User: Which surface of Immunity protein 41, from Herbaspirillum, does this antibody Fv cover?

Target: MDICSANLYRNLPGSQDWEGSFYERLVEYGVWDDAEFWKLHSDLIHIAQAIDSDTIEREIALAVMRLYIKISSLISAHFRPNDIYSIEDLSELQISARKERLDLAVIGVFSGEILGEERFDLRNPLL

Starting design: VH: EVQLVESGGGLVKPGGSLRLSCAASGFTFSLFWMHWVRQTPEKRLEWVATIQRSGTKIYFPDSVKGRFTISRDNAKNSLYLQMNSLRAEDTAVYYCARWGRSQESEDPSHKEVWGQGTTVTVSS VL: DIVMTQTPLSLSVTPGQPASISCKSSQRVLDSMMNYQLNWYLQKPGQSPQLLIYYASERSSGVPDRFSGSGSGTDFTLKISRVEAEDVGVYYCMQLYEVPLTFGGGTKVEIK

Backbone model:
Amino acid sequence: MDICSANLYRNLPGSQDWEGSFYERLVEYGVWDDAEFWKLHSDLIHIAQAIDSDTIEREIALAVMRLYIKISSLISAHFRPNDIYSIEDLSELQISARKERLDLAVIGVFSGEILGEERFDLRNPLL
Amino acid sequence: EVQLVESGGGLVKPGGSLRLSCAASGFTFSLFWMHWVRQTPEKRLEWVATIQRSGTKIYFPDSVKGRFTISRDNAKNSLYLQMNSLRAEDTAVYYCARWGRSQESEDPSHKEVWGQGTTVTVSS
Amino acid sequence: DIVMTQTPLSLSVTPGQPASISCKSSQRVLDSMMNYQLNWYLQKPGQSPQLLIYYASERSSGVPDRFSGSGSGTDFTLKISRVEAEDVGVYYCMQLYEVPLTFGGGTKVEIK
Repeated sequence: MDICSANLYRNLPGSQDWEGSFYERLVEYGVWDDAEFWKLHSDLIHIAQAIDSDTIEREIALAVMRLYIKISSLISAHFRPNDIYSIEDLSELQISARKERLDLAVIGVFSGEILGEERFDLRNPLL
Repeated sequence: EVQLVESGGGLVKPGGSLRLSCAASGFTFSLFWMHWVRQTPEKRLEWVATIQRSGTKIYFPDSVKGRFTISRDNAKNSLYLQMNSLRAEDTAVYYCARWGRSQESEDPSHKEVWGQGTTVTVSS
Repeated sequence: DIVMTQTPLSLSVTPGQPASISCKSSQRVLDSMMNYQLNWYLQKPGQSPQLLIYYASERSSGVPDRFSGSGSGTDFTLKISRVEAEDVGVYYCMQLYEVPLTFGGGTKVEIK
């Protein structure tokens, strides 16, 4: 088991450590927990850096995509006018900035291309 | 041991007011969205109100909008429904409920929970 | 508003036999992530409603596997493969896709 993937797998429902994860707080309470978000983001960046071939294990690819789809669904629900779900205490710009960081990290897992933190106003404090 | 206990129901004349309370225990109340749902004498279920964790977003159906208000006191683990300008069609058992968008948690303390209800009768 | 139509209004079932309840929504309740925002509830006599099924087909924790939900588009079905005495009560569907949240009219299940 790769140590840099623990926060990724923690966020999937069914994990023993799911309570308190970024996704659990987002889906269950509408809370964007930045501390947990950056742990997840760090795992994605480290996974992208650790892949030294043009292939990716199906298990890792599936975990990344399942979580990305789940998070993206909640962001979409937030912006849908009549949806009862919303992400509390963040502006639309703040959500969009965080979505950018997630999107580029996920793409980086598959492409191997990772932008340096200096390229962003919203930076991961763990990197 | 998650519990929701409603109170404040009773008999009231049309045009009157009532304030319902819901006392929460056995979970971290301030983390959960809270809801009111009513059940009519015909056994129909009707959603009445939703309030988010901080109380900044509140939702009502048109049937009660402008007449009902929902509030919460997270320090007292309490949810409230103020009902004004009551009508005969507001006669129902009123439940408070805790539910989320999904039930993906395996922790029993995160399951959807309903109270036992409090009866409101609006009659001349 | 999304209207939820349940059929039948009532159902009498011999113990051990299957039961099937229909719920039709007046519009699709599929969110952008391909999840149907459709719950099923059971209200046993003298009790509050309890969640059985979420996302149209996922059993809530502790719900026996004789309960199954299915559906696509606007047509949803709750099935009980072998009805037991503790399954008696009123079944409701509810959509959570958009405000106002709306329930079906209920289906009473009895043992004959």

Reply: It covers two helical stretches and their neighbouring loops, including target Y29, K70, S73 and the segment from R80 to D89. All structures and binding effects here are computed predictions, not experimental findings.

Binder residues carry HC or LC, for heavy or light chain, and are numbered sequentially along each; unprefixed residues are the target's. Each design is compared with the reference, the best so far.

User: Would I regret ordering HC W33Q with LC N35D?

Reply: No, predicted binding improves, and this becomes the reference. HC W33 packs against I84 and Y85 and hydrogen-bonds to E88 and the Y29 backbone, whereas glutamine only grazes I84. LC 35, previously without a steady contact, now forms a salt bridge with K70, which loses its bridge to HC E104. Neither mutation can be credited alone.

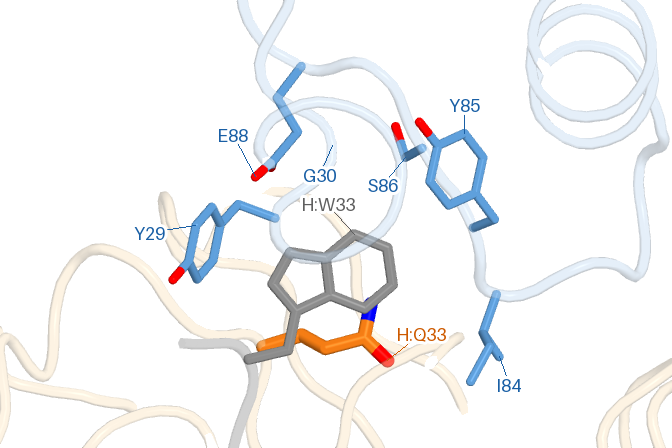
HC W33Q near target Y29, I84, Y85 and E88, with the old side chain gray, the new one orange and target residues blue. Dashes in these pictures mark polar contacts in a single prediction; the text goes by what most predictions agree on, which may be fewer bonds.

User: Should HC Q33L with LC V99T go into affinity maturation?

Reply: Optional; predicted binding seems unaffected, so the reference stays. Leucine rests more fully against I84. Threonine keeps the backbone pairing with N82 and trades valine's packing for another hydrogen bond to that backbone.

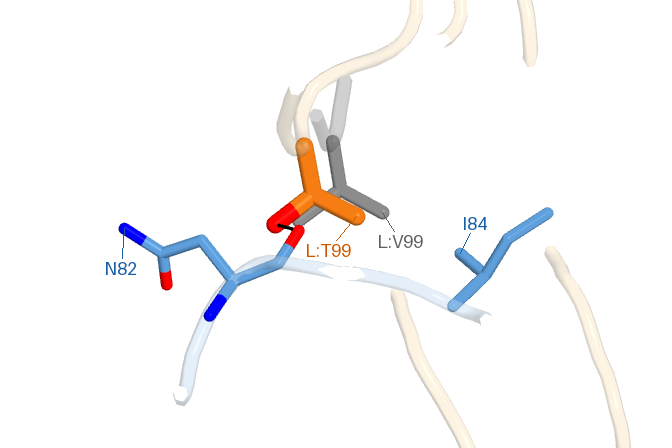
LC V99T beside target N82 and I84.

User: Does HC Q52S improve binding, or is it a liability?

Reply: Neither; it is predicted to be neutral and is not kept. The shorter serine hydrogen-bonds to E88 instead of the I84 backbone, plausibly an even exchange.

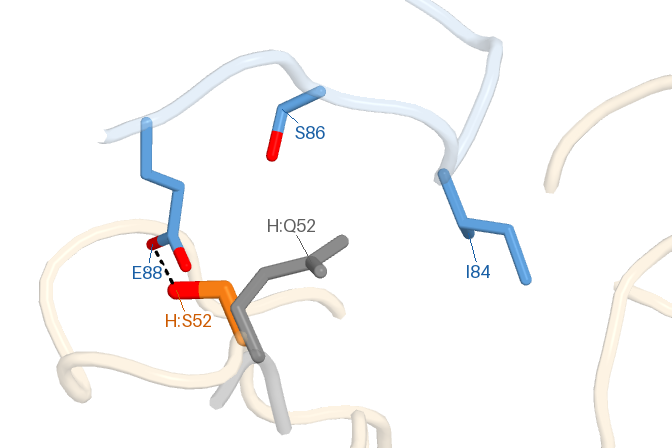
HC Q52S with target I84, S86 and E88.

User: Does the HC Y59I variant lose affinity?

Reply: Yes, predicted affinity falls, so tyrosine stays. Both side chains lie against I84, but the flat ring may fit it better than branched isoleucine. A hydrogen bond from LC D31 to S73 also disappears, so the cause is uncertain.

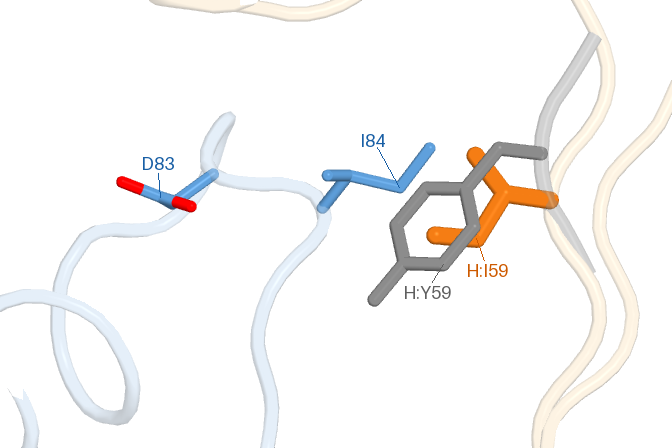
HC Y59I beside target D83 and I84.

User: Could HC S105R with LC Y97E cost the binder some grip?

Reply: No, the modelled grip stays as before, as does the reference. Arginine replaces a hydrogen bond to E19 with salt bridges to E19 and E24, and leans on W18. Glutamate gives up tyrosine's packing and hydrogen bonds with R80. Gain and loss may cancel.

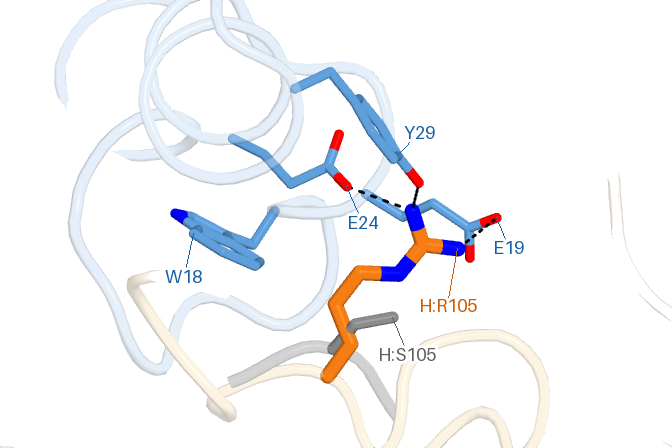
HC S105R among target W18, E19 and E24.

User: Is HC D107K something I'd regret ordering?

Reply: Not really; predicted binding is unchanged, and aspartate stays. Lysine turns a like-charge encounter with E19 into a salt bridge, but water may screen this pair enough that it matters little.

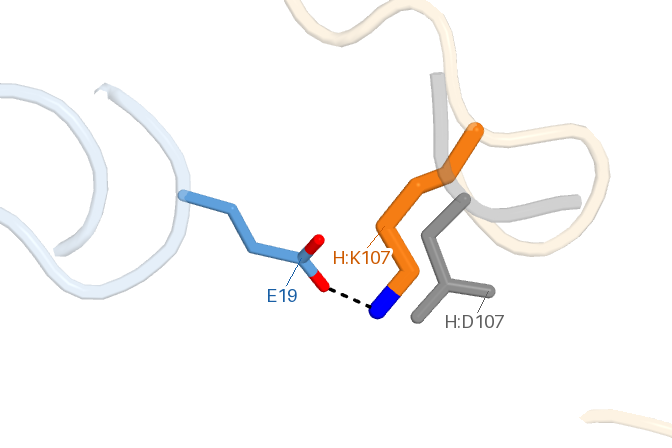
HC D107K beside target E19.

User: Does LC S32Q belong in the maturation round?

Reply: It is optional, with no expected effect on binding, and is left out. Serine only brushes S73 and S76. Glutamine reaches S76 with a hydrogen bond, perhaps offset by the cost of ordering a longer side chain.

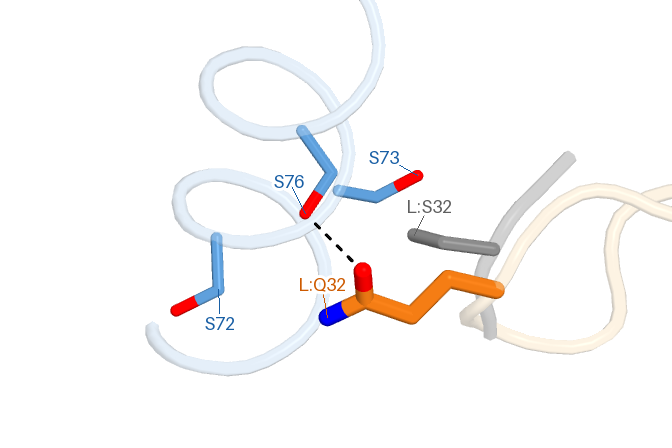
LC S32Q near target S72, S73 and S76.

User: Is HC R53W with HC S54H an improvement or a liability?

Reply: A serious liability: predicted binding is far worse, and the pair is dropped. Tryptophan spreads over Y29, G30, Y85, S86 and E88 but forfeits arginine's salt bridges to E88 and D89. Histidine loses serine's hydrogen bond to E88. Extra packing apparently cannot replace polar partners for this acidic patch.

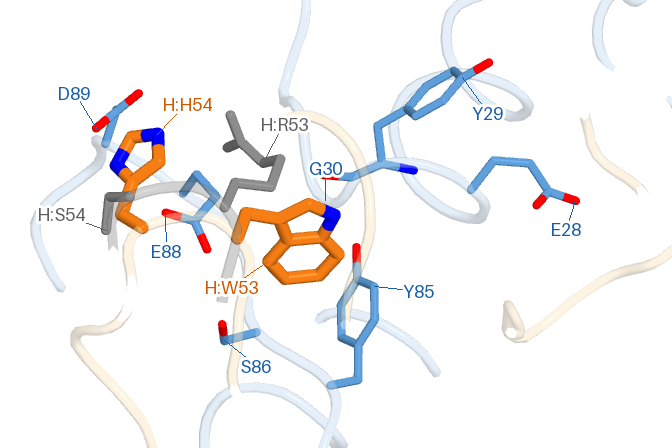
HC R53W and HC S54H near target Y29, G30, E88 and D89.

User: Does LC E98Q lose affinity for the target?

Reply: No, computed affinity is preserved, and the reference stands. Both side chains sit against N82, and the amide adds a hydrogen bond there without evident benefit.

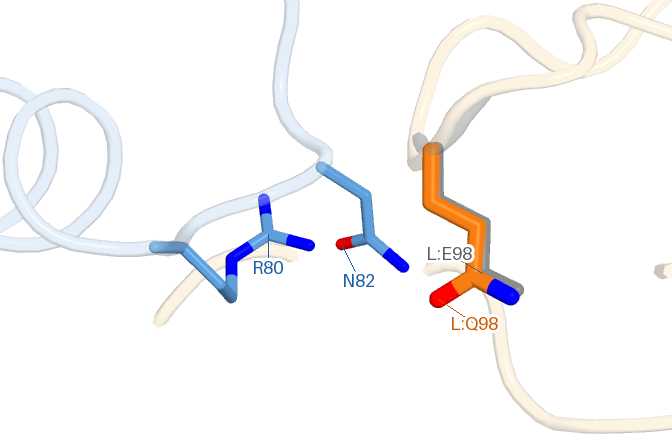
LC E98Q with target R80 and N82.

User: Could LC M33A loosen the grip?

Reply: No, the predicted grip tightens, making this the new reference. Methionine contacts I69, while alanine fits against both I69 and K70 and its backbone hydrogen-bonds to S73. A smaller side chain probably lets the loop settle closer to this helix.

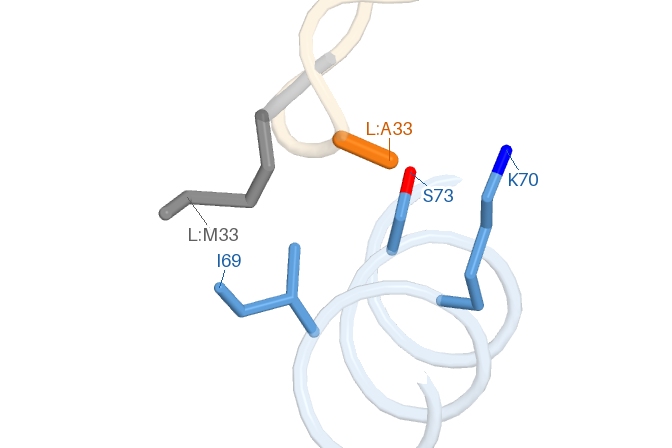
LC M33A beside target I69, K70 and S73.

User: Would I regret ordering HC E104S?

Reply: Not really; modelled binding is unchanged, though glutamate stays. Serine loses most of the packing against P13 and W18, suggesting that those contacts contribute little.

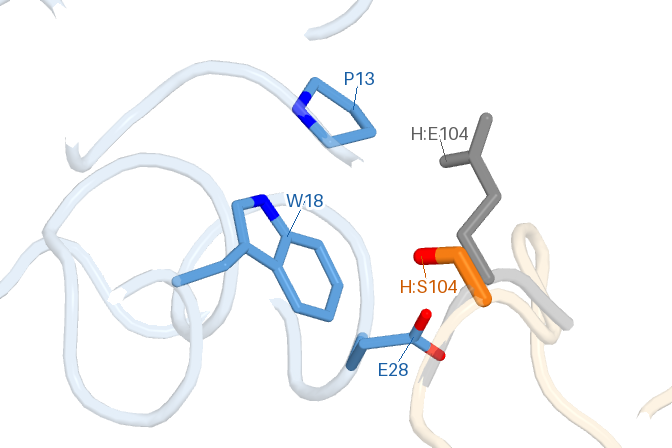
HC E104S near target P13, W18 and E28.

User: Should LC S32P with LC L101F go into maturation?

Reply: No; the pair seems to undermine predicted binding severely and is discarded. In this reference LC S32 hydrogen-bonds to S73; proline loses that bond and may distort the loop, as LC A33 also loses contact with K70. Phenylalanine touches I84 as leucine does, but could crowd it. Either mutation may be responsible.

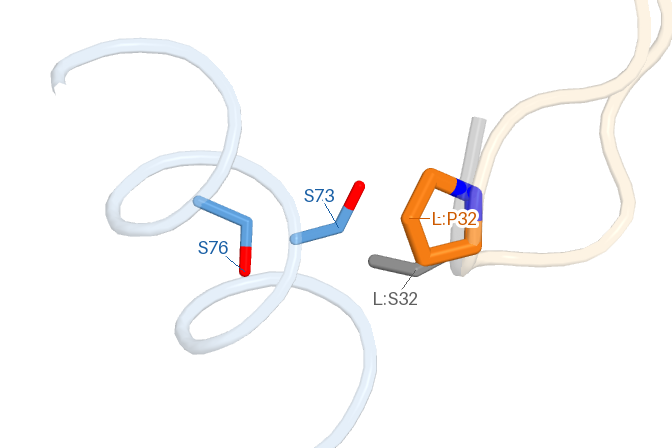
LC S32P beside target S73 and S76.

User: Does HC Q33L with HC R53W help binding or harm it?

Reply: It harms predicted binding, so neither is kept. Leucine cannot make the hydrogen bond that HC Q33 now offers the I84 backbone. Tryptophan keeps only packing, where arginine has a salt bridge to E88 and hydrogen bonds to the Y29 and G30 backbones. HC R53W is the likelier cause, since both designs containing it suffer, but it is not tested alone.

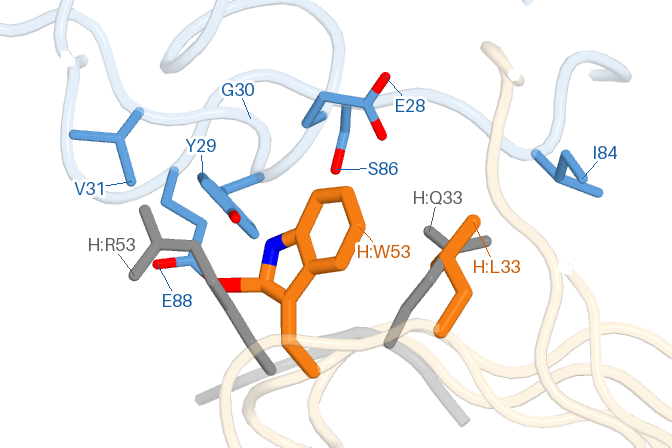
HC R53W and HC Q33L among target Y29, G30, I84 and E88.

User: Does HC H110A with LC Y97W lose affinity?

Reply: No, predicted affinity holds, and the reference is unchanged. Alanine gives up histidine's hydrogen bond to Y29. Tryptophan preserves the packing and backbone hydrogen bond with R80, suggesting that either aromatic ring can serve there.

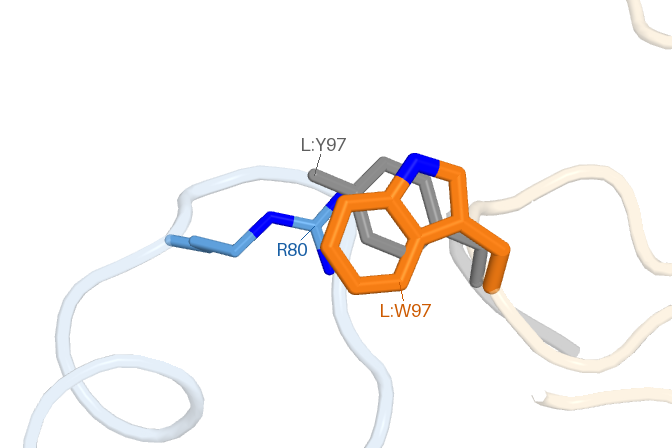
LC Y97W beside target R80.

User: Could HC L31M cost some grip?

Reply: No, the expected grip is the same, and leucine stays. Both hydrophobic side chains rest on Y29, a conservative exchange.

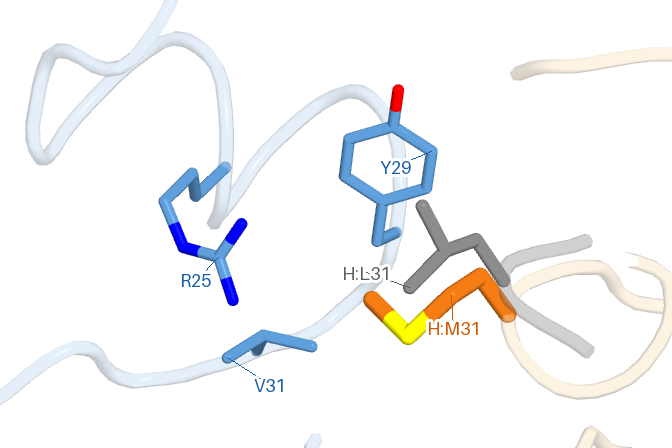
HC L31M near target R25, Y29 and V31.

User: Is HC S102N an order I'd regret?

Reply: No, it improves predicted binding and joins the reference. Serine's hydrogen bond to E28 gives way to asparagine packing against V27. Nearby, HC E104 gains a hydrogen bond to Y23, and HC R101 shifts from V27 and L74 to I84, though it also nears the like-charged R80. The benefit may come from this wider loop rearrangement.

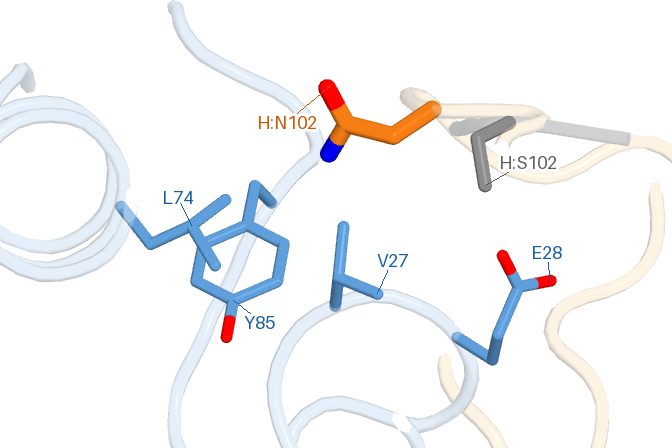
HC S102N with target V27, E28, L74 and Y85.

User: Which design is best overall?

Reply: The one carrying HC W33Q, HC S102N, LC M33A and LC N35D. It is predicted to bind far better than the start, with a confidently modelled interface.

Final design: VH: EVQLVESGGGLVKPGGSLRLSCAASGFTFSLFQMHWVRQTPEKRLEWVATIQRSGTKIYFPDSVKGRFTISRDNAKNSLYLQMNSLRAEDTAVYYCARWGRNQESEDPSHKEVWGQGTTVTVSS VL: DIVMTQTPLSLSVTPGQPASISCKSSQRVLDSAMDYQLNWYLQKPGQSPQLLIYYASERSSGVPDRFSGSGSGTDFTLKISRVEAEDVGVYYCMQLYEVPLTFGGGTKVEIK

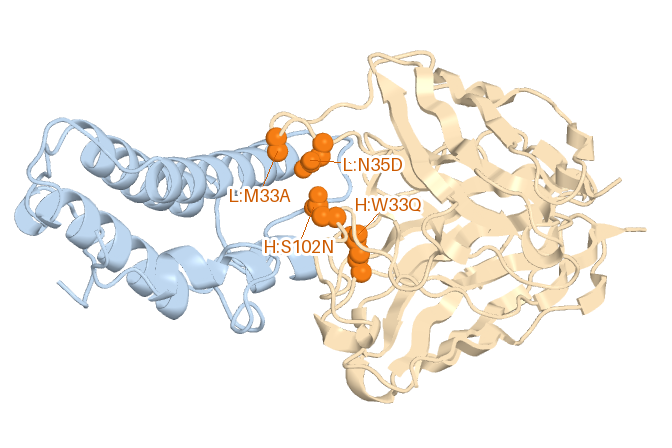
The whole final complex, target pale blue and binder pale orange, with side chains that differ from the start as orange spheres.

User: What does this target want from a binder?

Reply: The predictions favor charged and polar partners for its acidic patch: arginine at HC 53 for E88 and D89, with hydroxyls at HC 54 and HC 56 for E88. Around I84 they favor tyrosine over isoleucine at HC 59, alongside HC Q33 and LC L101. The best design also keeps HC R101 paired with D83, an aromatic LC 97 against R80, the LC 99 backbone bonded to N82, and hydrophobic HC 31 and HC 32 on Y29.

At the helix bearing K70 and S73, they favor a small LC 33, accompanied by serine at LC 32 and aspartate at LC 35. Near V27, asparagine suits HC 102.

They argue against bulky aromatics at HC 53 and HC 54, and against LC S32P with LC L101F, although that evidence comes from paired mutations. Extra salt bridges to E19 or hydrogen bonds to S76 and N82 bring no predicted gain in these designs.